# Shaping a nanobody against a UPF0250 protein

The target is the UPF0250 protein SAMN02745752_02316 from Gammaproteobacteria, or possibly one domain of it. The modelled site is a helical surface and its neighbouring loops.

Target sequence: MQKPEANKQADQQNQSAATATSCAAENPPRIEFPCEYPIKVMGAAAPDFKACILDVLVQAETEYLHETVTVVDSKNGRFQSVRITIQAQSADHLSQLHEALRATGRVQMVL

Starting nanobody: DVQLQASGGGSVQAGGSLRLSCVASQNIFSGSLMGWYRQVPGSQRERVALIHDDEIIYAGSVEGRFTISRDNAKNSIYLQMNNLKPEDSAVYYCRAATGRSYWGQGTQVTVSS

Predicted starting complex, target first:
Amino acid sequence: MQKPEANKQADQQNQSAATATSCAAENPPRIEFPCEYPIKVMGAAAPDFKACILDVLVQAETEYLHETVTVVDSKNGRFQSVRITIQAQSADHLSQLHEALRATGRVQMVL
Amino acid sequence: DVQLQASGGGSVQAGGSLRLSCVASQNIFSGSLMGWYRQVPGSQRERVALIHDDEIIYAGSVEGRFTISRDNAKNSIYLQMNNLKPEDSAVYYCRAATGRSYWGQGTQVTVSS
């Protein structure tokens, strides 16, 4: 899935402006960058966990879609999951972001 | 283009207080990680206080003495600085970011012993 440019039909999934491209695999699995890329970051619950994750994104110059940010607590309240859709620029960008998230010492899993 | 204007710096003796203000020219608060940074000549800018929604992070060196707040109706954030120490002397910058960062011009804080 790739098409770089939407423009032939007025489909809500096919944007007519030269804006973002969804990160759908095509030909076998490759991701076309830049793209909107959802991530899920899990760690111990804390009053500042979401802000900590966003600080990492900002330090890594990673734009995110603010309306996509959600926080879900685990059933027993010990862990939080932060879901965010980011503007991923390359595979190296994602790799560096994963390293930065883990380097906080507060992140147990990034999906 | 978004502009941030920081103000409220000045000179004060140790133990004193100052209140910094930062106003944005556009409504960029919703979804932004906003905050204050400071820089001493020859060093990198360091984080002082950040705010996103109701979540706040302080640098350990200022926790308990500084308070960040915001007023969405005025497109502003503030930094109340109490019990100032000479080590707090720096140029203070405000920032608003969702990845792309907008920085204020900076305001000088000088704390004399």
């Amino acid at each position: 899935m790739q098409k770089p440019e939407a423009n032939k039909q007025a489909d809500q999934q096919n944007q007519s402006a030269a804006t973002a491209t969804s990160c759908a695999a095509e030909n076998p699995p490759r991701i076309e960058f830049p793209c909107e890329y959802p991530i899920k970051v899990m760690g111990a619950a804390a009053p500042d966990f979401k802000a900590c994750i966003l600080d990492v994104l900002v330090q890594a110059e990673t734009e995110y879609l603010h309306e996509t940010v959600t926080v879900v607590d685990s059933k027993n309240g010990r862990f939080q999951s932060v879901r965010i859709t980011i503007q991923a620029q390359s595979a190296d960008h994602l790799s560096q972001l994963h390293e930065a998230l883990r380097a906080t010492g507060r992140v147990q899993m990034v999906l | 283009d978004v502009q941030l204007q920081a103000s409220g710096g000045g000179s004060v003796q140790a133990g004193g207080s100052l209140r910094l203000s930062c106003v944005a020219s556009q409504n960029i608060f919703s979804g932004s990680l906003m905050g204050w940074y400071r820089q001493v000549p020859g060093s990198q800018r360091e984080r002082v206080a950040l705010i996103h929604d109701d979540e706040i992070i302080y640098a350990g060196s200022v926790e308990g003495r500084f308070t960040i707040s915001r007023d969405n109706a005025k497109n502003s954030i503030y930094l109340q600085m109490n019990n100032l120490k000479p080590e707090d002397s720096a140029v203070y910058y405000c920032r608003a970011a969702t990845g792309r960062s907008y920085w204020g011009q900076g305001t000088q804080v000088t704390v004399s012993s």

Numbering runs sequentially along each chain and follows no antibody scheme. The site combines the hydrophobic target residues Leu54 and Val58 with charged Lys50 and Asp55 and a loop carrying Tyr64. The nanobody meets it with its three binding loops, CDR1 to CDR3, and part of its framework.

Every structure and every effect on binding here is computed, with nothing measured. Each variant makes replacements in the incumbent, the best nanobody so far, and is compared with it.

## 1. What do glutamate 55 to aspartate and threonine 98 to isoleucine do?

The variant ranks far worse. In the incumbent, Glu55 of CDR2 lies against target Pro47, Asp48 and Lys50 and hydrogen-bonds to the backbone of Lys50 and Ala51. Thr98 of CDR3 shares a backbone hydrogen bond with target Tyr64. Aspartate shortens one side chain and isoleucine removes the other's hydroxyl, but no reliable complex is predicted to show which matters.

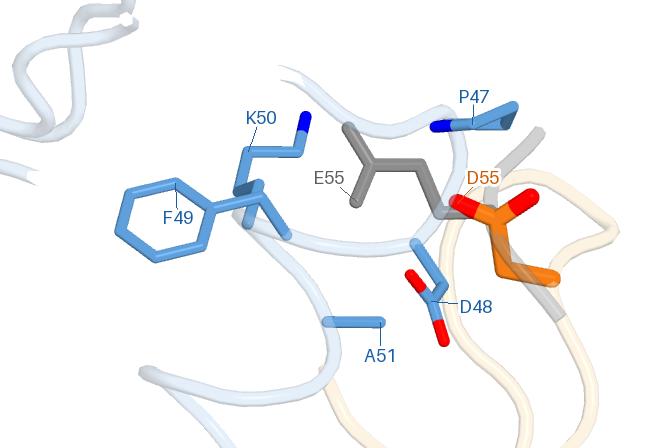
Glutamate 55 to aspartate beside target Pro47 through Ala51, with the old side chain gray, the new one orange and target residues blue. The close-ups each come from a single predicted structure, whose polar contacts are dashed; the text counts only contacts that most of the models share.

## 2. How do serine 30 to arginine and glycine 31 to proline fare?

The calculation strongly disfavors this CDR1 pair and finds no dependable placement for it. Binder Ser30 only grazes target His66, while the backbone of binder Gly31 hydrogen-bonds to target Tyr64. Proline restricts backbone shape and could disturb that bond, though the bulky arginine may also contribute.

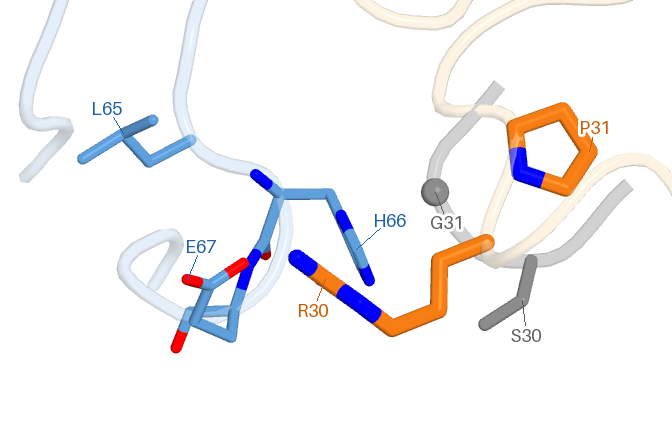
Glycine 31 to proline and serine 30 to arginine, laid onto the incumbent's pose near target Leu65, His66 and Glu67.

## 3. What if glutamate 55 to aspartate comes with glycine 99 to lysine?

This variant also ranks far worse. Gly99 of CDR3 makes only faint contact with target Glu63, and although lysine could in principle pair with that acid, the complex is too uncertain to tell. Disturbing the contacts of binder Glu55 or losing glycine's flexibility could each explain the result.

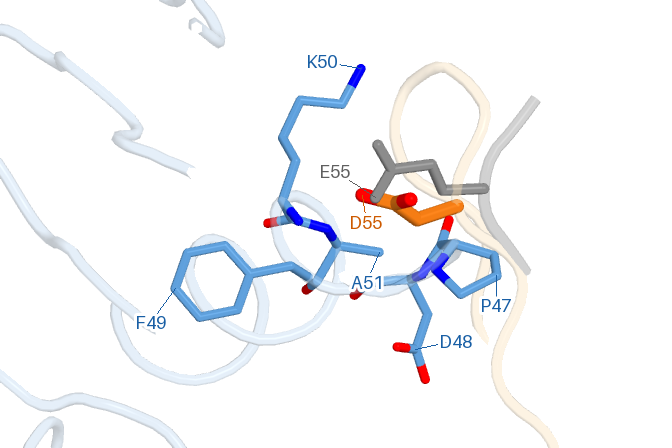
Glutamate 55 to aspartate, overlaid on the incumbent's pose beside target Pro47 through Ala51.

## 4. What follows from serine 30 to tyrosine and leucine 33 to arginine?

The pair is heavily disfavored, with no trustworthy pose. Leu33 of CDR1 rests against target Leu54, Asp55 and Val58. Arginine would bring a charge onto this largely hydrophobic patch, a cost that the nearby acid may not repay. The large tyrosine near target His66 is another possible cause.

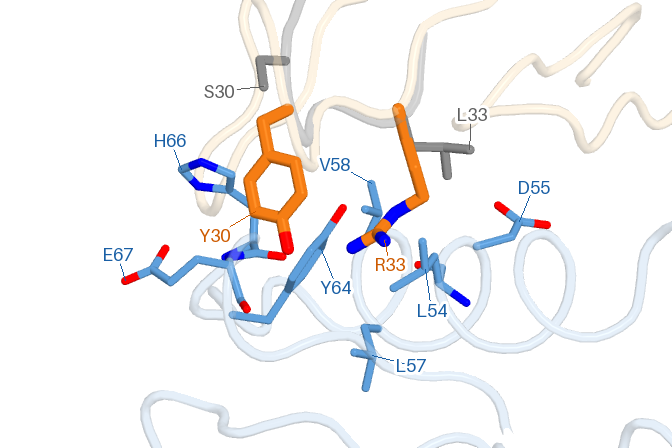
Leucine 33 to arginine and serine 30 to tyrosine, placed on the incumbent's pose near target Leu54, Asp55, Val58, Tyr64 and His66.

## 5. How do aspartate 53 to leucine and threonine 98 to leucine rank?

They rank far below the incumbent. Asp53 of CDR2 forms a salt bridge with target Lys50, which leucine cannot make. The second leucine sits where CDR3 bonds to the target's Tyr64 backbone. The new contacts are uncertain, and the two effects cannot be separated here.

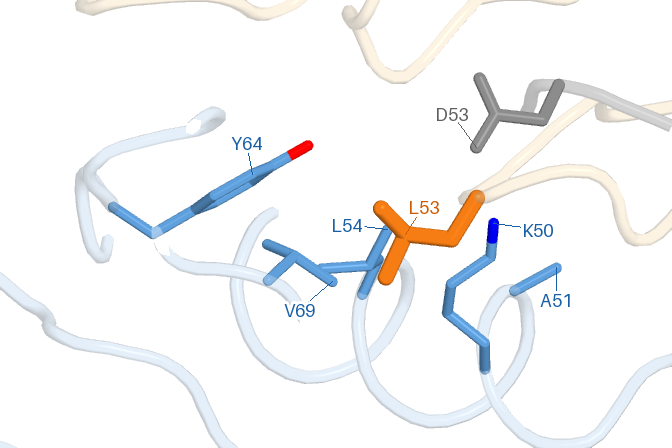
Aspartate 53 to leucine, laid onto the incumbent's pose with target Lys50, Ala51, Leu54, Tyr64 and Val69.

## 6. What happens with alanine 97 to glutamate and serine 101 to threonine?

These CDR3 replacements are strongly disfavored and leave the pose unresolved. Binder Ala97 touches target Val58, whereas binder Ser101 has no consistent partner. A larger, charged side chain against valine seems the likelier problem, but neither replacement is tested alone.

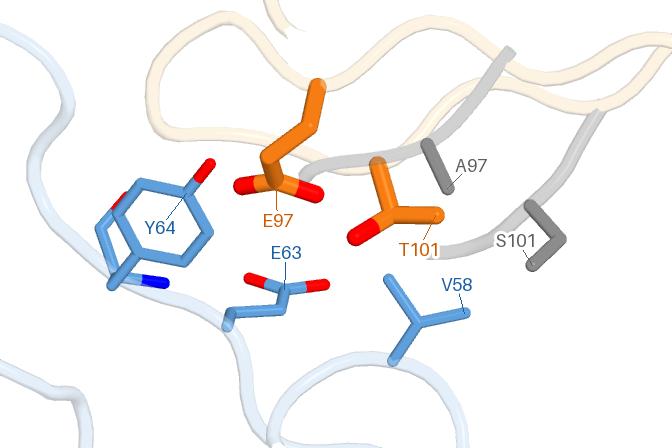
Alanine 97 to glutamate and serine 101 to threonine, with target Val58, Glu63 and Tyr64.

## 7. What do aspartate 53 to glutamate and arginine 100 to lysine change?

The variant ranks better and becomes the incumbent. Glu53 keeps the salt bridge to target Lys50 with a side chain one carbon longer. In CDR3, Lys100 settles against target Glu63, which arginine hardly touches. Both replacements preserve charge, so the gain may come from a better fit at either position.

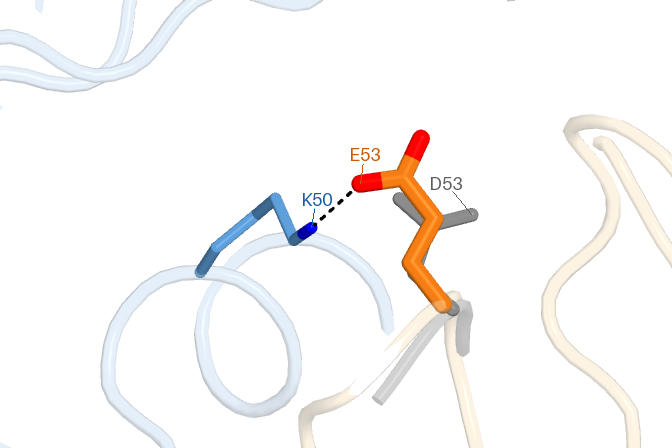
Aspartate 53 to glutamate beside target Lys50.

## 8. Where do glutamate 53 to aspartate and glutamate 55 to aspartate lead?

The result ranks far worse, with no reliable complex. Binder Glu53 pairs with target Lys50, and binder Glu55 hydrogen-bonds to the target backbone from Phe49 to Ala51. Since Asp53 makes its salt bridge in the starting nanobody, suspicion falls on Asp55, also present in variants 1 and 3. Its shorter side chain may hold a negative charge awkwardly near target Asp48.

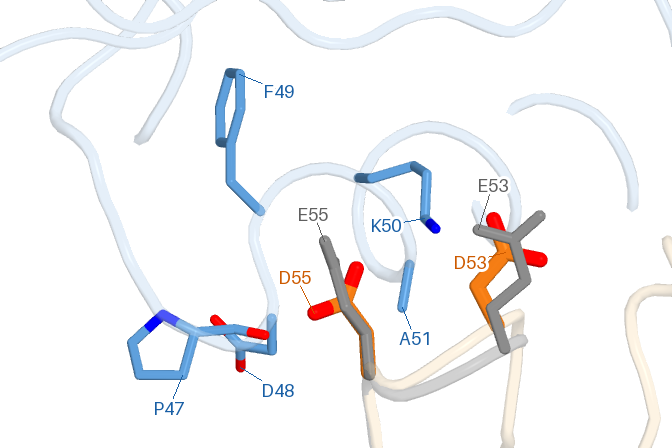
Glutamates 53 and 55 to aspartate, overlaid on the incumbent's pose near target Pro47 through Ala51.

## 9. How do glycine 31 to serine and glycine 99 to asparagine compare?

The calculation disfavors them by a wide margin and cannot place the nanobody with confidence. Binder Gly31 bonds through its backbone to target Tyr64, and binder Gly99 skims target Val58 and Glu61 through Tyr64. Adding side chains may crowd these approaches or change the loops' shapes.

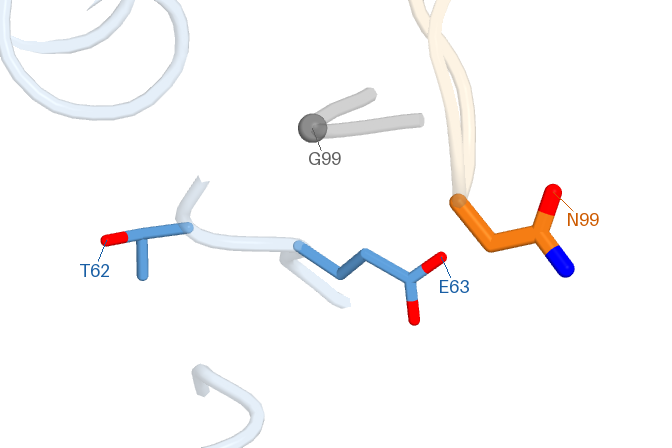
Glycine 99 to asparagine, placed on the incumbent's pose beside target Thr62 and Glu63.

## 10. What does threonine 98 to leucine do alone?

It ranks far worse. Binder Thr98 both leans on target Tyr64 and shares a backbone hydrogen bond with it, while leucine contacts target His66 instead. Binder Arg95 gains contact with target Val58, but hydrogen bonds vanish from binder Gly31, His52 and Glu55 to target Tyr64, Lys50 and Phe49, respectively. Threonine may therefore support a CDR3 shape that seats the wider interface.

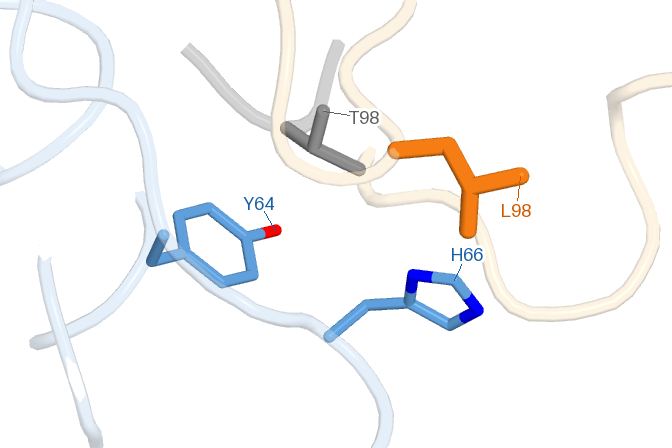
Threonine 98 to leucine, with target Tyr64 and His66.

## 11. What is the effect of arginine 95 to leucine?

The calculation favors this CDR3 replacement, and it is carried forward. Arginine only brushes target Val58, whereas leucine sits against it, plausibly because a nonpolar side chain suits valine better.

Binder Tyr37 gains a hydrogen bond to target Asp55 and contact with target Gln59, and binder Gly99 gains a backbone bond to target Tyr64. In exchange, binder Gly31 loses its bond to that tyrosine, and binder Leu33 loses contact with target Asp55 and Val58.

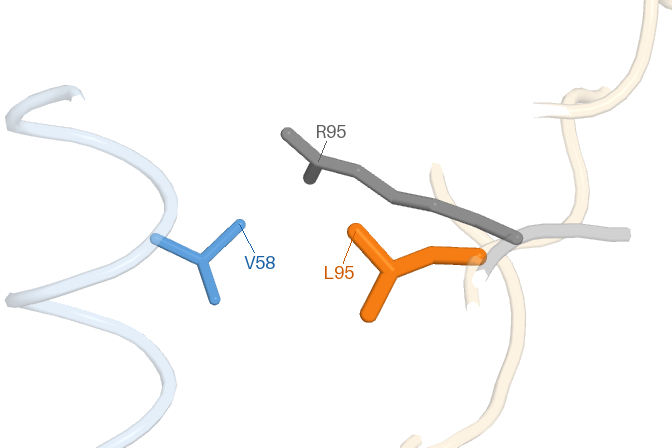
Arginine 95 to leucine beside target Val58.

## 12. How do glutamate 53 to tryptophan and glutamate 55 to isoleucine fare?

They rank about the same, so the incumbent stays. Both glutamates now form salt bridges with target Lys50, and both bridges disappear. Trp53 scarcely reaches that lysine, while Ile55 keeps contact with target Pro47 and Asp48 but loses the hydrogen bonds to the target backbone. Binder Ile57 also leaves target Cys52. These losses do not explain the tie, which suggests that neither charge is essential.

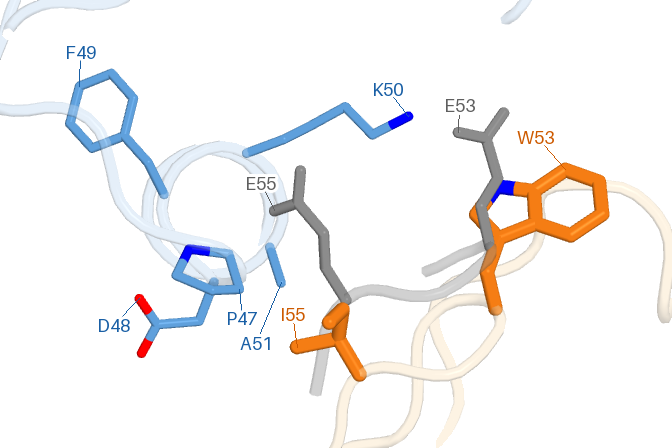
Glutamate 55 to isoleucine and glutamate 53 to tryptophan, near target Pro47 through Ala51.

## 13. What comes of leucine 33 to isoleucine and glutamate 55 to serine?

This pair ranks better and gives the new incumbent. Where Leu33 contacts only target Leu54, Ile33 also reaches target Val58 and Tyr64. Ser55 gives up the salt bridge but still touches target Lys50, and it hydrogen-bonds to the backbone of target Pro47 and Ala51.

Binder Leu50 adds contacts with target Ala51 and Leu54, and the backbone of binder Ala97 bonds to target Tyr64. Isoleucine's branching, serine's small size or both may allow a closer fit.

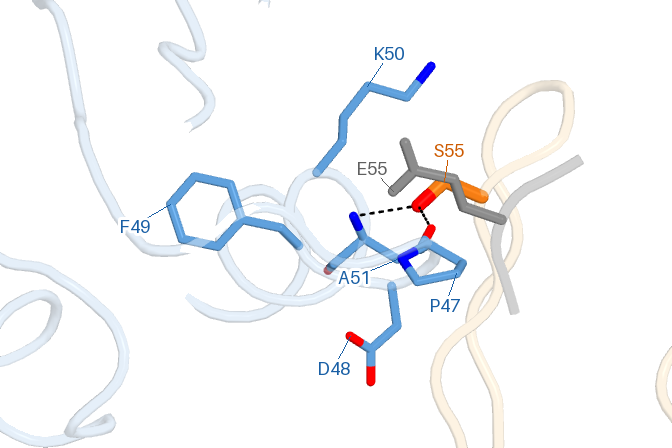
Glutamate 55 to serine beside target Pro47 through Ala51.

## 14. What does glycine 99 to proline do?

It is disfavored by the calculation. Proline rests against target Glu63 and Tyr64, but glycine's backbone hydrogen bond to that tyrosine is lost. Proline has no amide hydrogen to donate and stiffens the loop, and the added contact apparently fails to compensate.

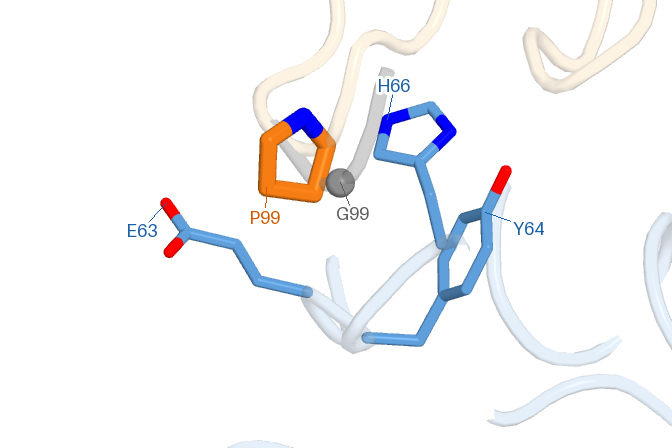
Glycine 99 to proline, with target Glu63, Tyr64 and His66.

## 15. How do isoleucine 56 to valine and leucine 95 to phenylalanine rank?

They rank far worse, and no dependable pose emerges. Ile56 of CDR2 lies at the fringe of target Pro47, Asp48 and Ala51, while binder Leu95 directly contacts target Val58. A rigid aromatic ring may fit poorly there, although trimming residue 56 could also unsettle CDR2.

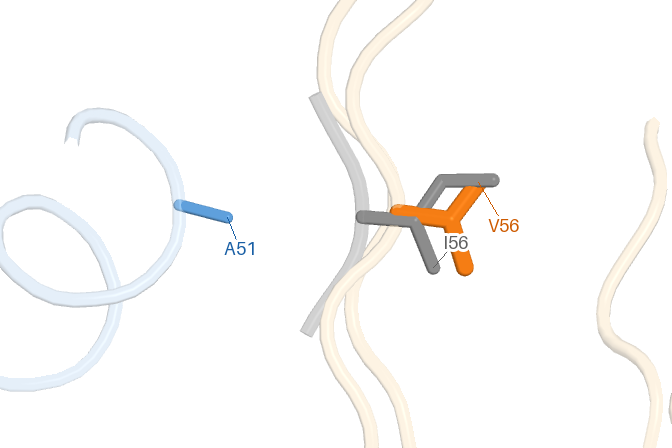
Isoleucine 56 to valine, laid onto the incumbent's pose near target Ala51.

## 16. What happens with leucine 50 to phenylalanine and glycine 99 to serine?

The calculation strongly disfavors them. In CDR2, Phe50 keeps leucine's contacts with target Ala51, Leu54 and Asp55, but Ser99 in CDR3 loses the backbone bond to target Tyr64. Binder Tyr37 and His52 lose their hydrogen bonds to target Asp55 and Lys50, respectively, and binder Ser55 slips off that lysine. Binder Arg47 gains contact with target Gln59. Extra bulk at either position may shift the nanobody.

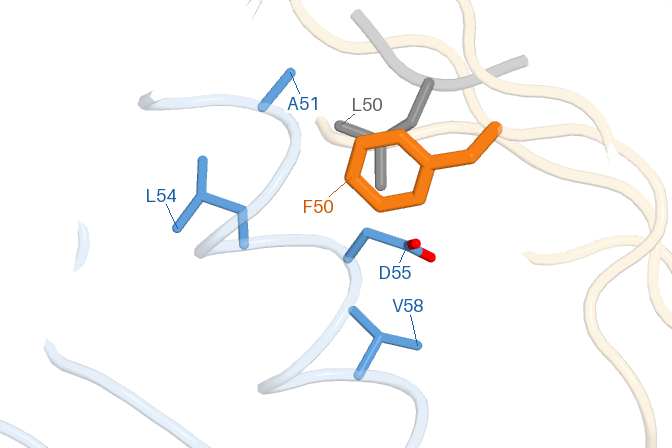
Leucine 50 to phenylalanine, with target Ala51, Leu54, Asp55 and Val58.

## 17. What follows from threonine 98 to glutamate?

The variant ranks worse. Thr98 now only grazes target Tyr64 and His66, and glutamate makes fuller contact with the histidine. Binder His52 and Ser55 gain contacts with target Ala51 and Asp48, respectively. However, binder Ile33 loses target Val58 and Tyr64, and binder Leu50 loses target Ala51. As with leucine here, reaching that histidine seems to cost more useful contacts elsewhere.

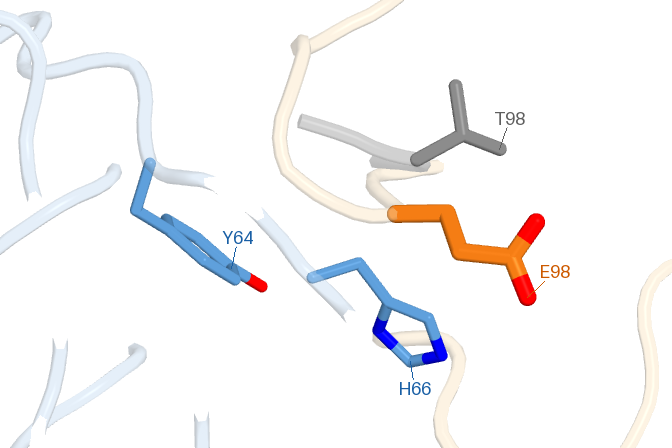
Threonine 98 to glutamate beside target Tyr64 and His66.

## The resulting nanobody

Variant 13 is the best overall, ranking far better than the start with a confidently predicted interface. It carries leucine 33 to isoleucine, aspartate 53 to glutamate, glutamate 55 to serine, arginine 95 to leucine and arginine 100 to lysine.

Final sequence: DVQLQASGGGSVQAGGSLRLSCVASQNIFSGSIMGWYRQVPGSQRERVALIHEDSIIYAGSVEGRFTISRDNAKNSIYLQMNNLKPEDSAVYYCLAATGKSYWGQGTQVTVSS

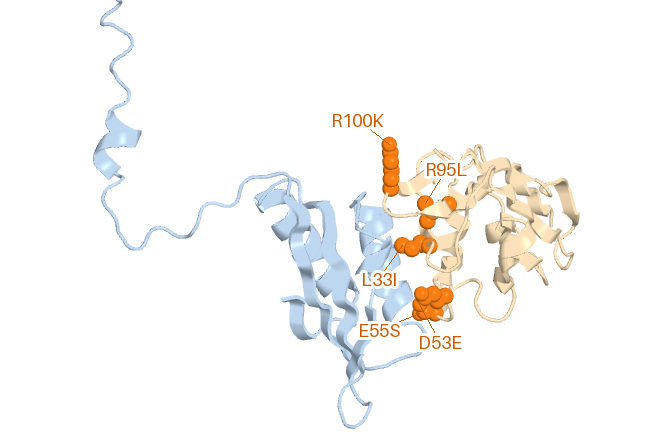
The whole final complex, with the target pale blue, the binder pale orange and side chains that differ from the start as orange spheres.

## What this target wants from a binder

The predictions favor aliphatic side chains around target Leu54 and Val58, supplied by binder Ile33, Leu50 and Leu95. Of the retained replacements, only leucine 95 shows its benefit alone. Binder Ile57 and Trp103 extend the packing.

Around this patch, they favor matched polar partners: binder Tyr37 and Arg47 for target Asp55, binder His52 and Glu53 for target Lys50, and binder Lys100 for target Glu63. The charge at binder position 53 appears negotiable, and a small serine at 55 suits the target backbone. In CDR3, they favor Ala97 and Gly99, whose backbones bond to target Tyr64, with Thr98 between them.

The clearest binder residues to avoid are leucine or glutamate at 98 and proline at 99, each disfavored alone. Paired replacements also caution against aspartate at 55, charges at 33 or 97, phenylalanine at 50 or 95, and giving up the glycines at 31 and 99.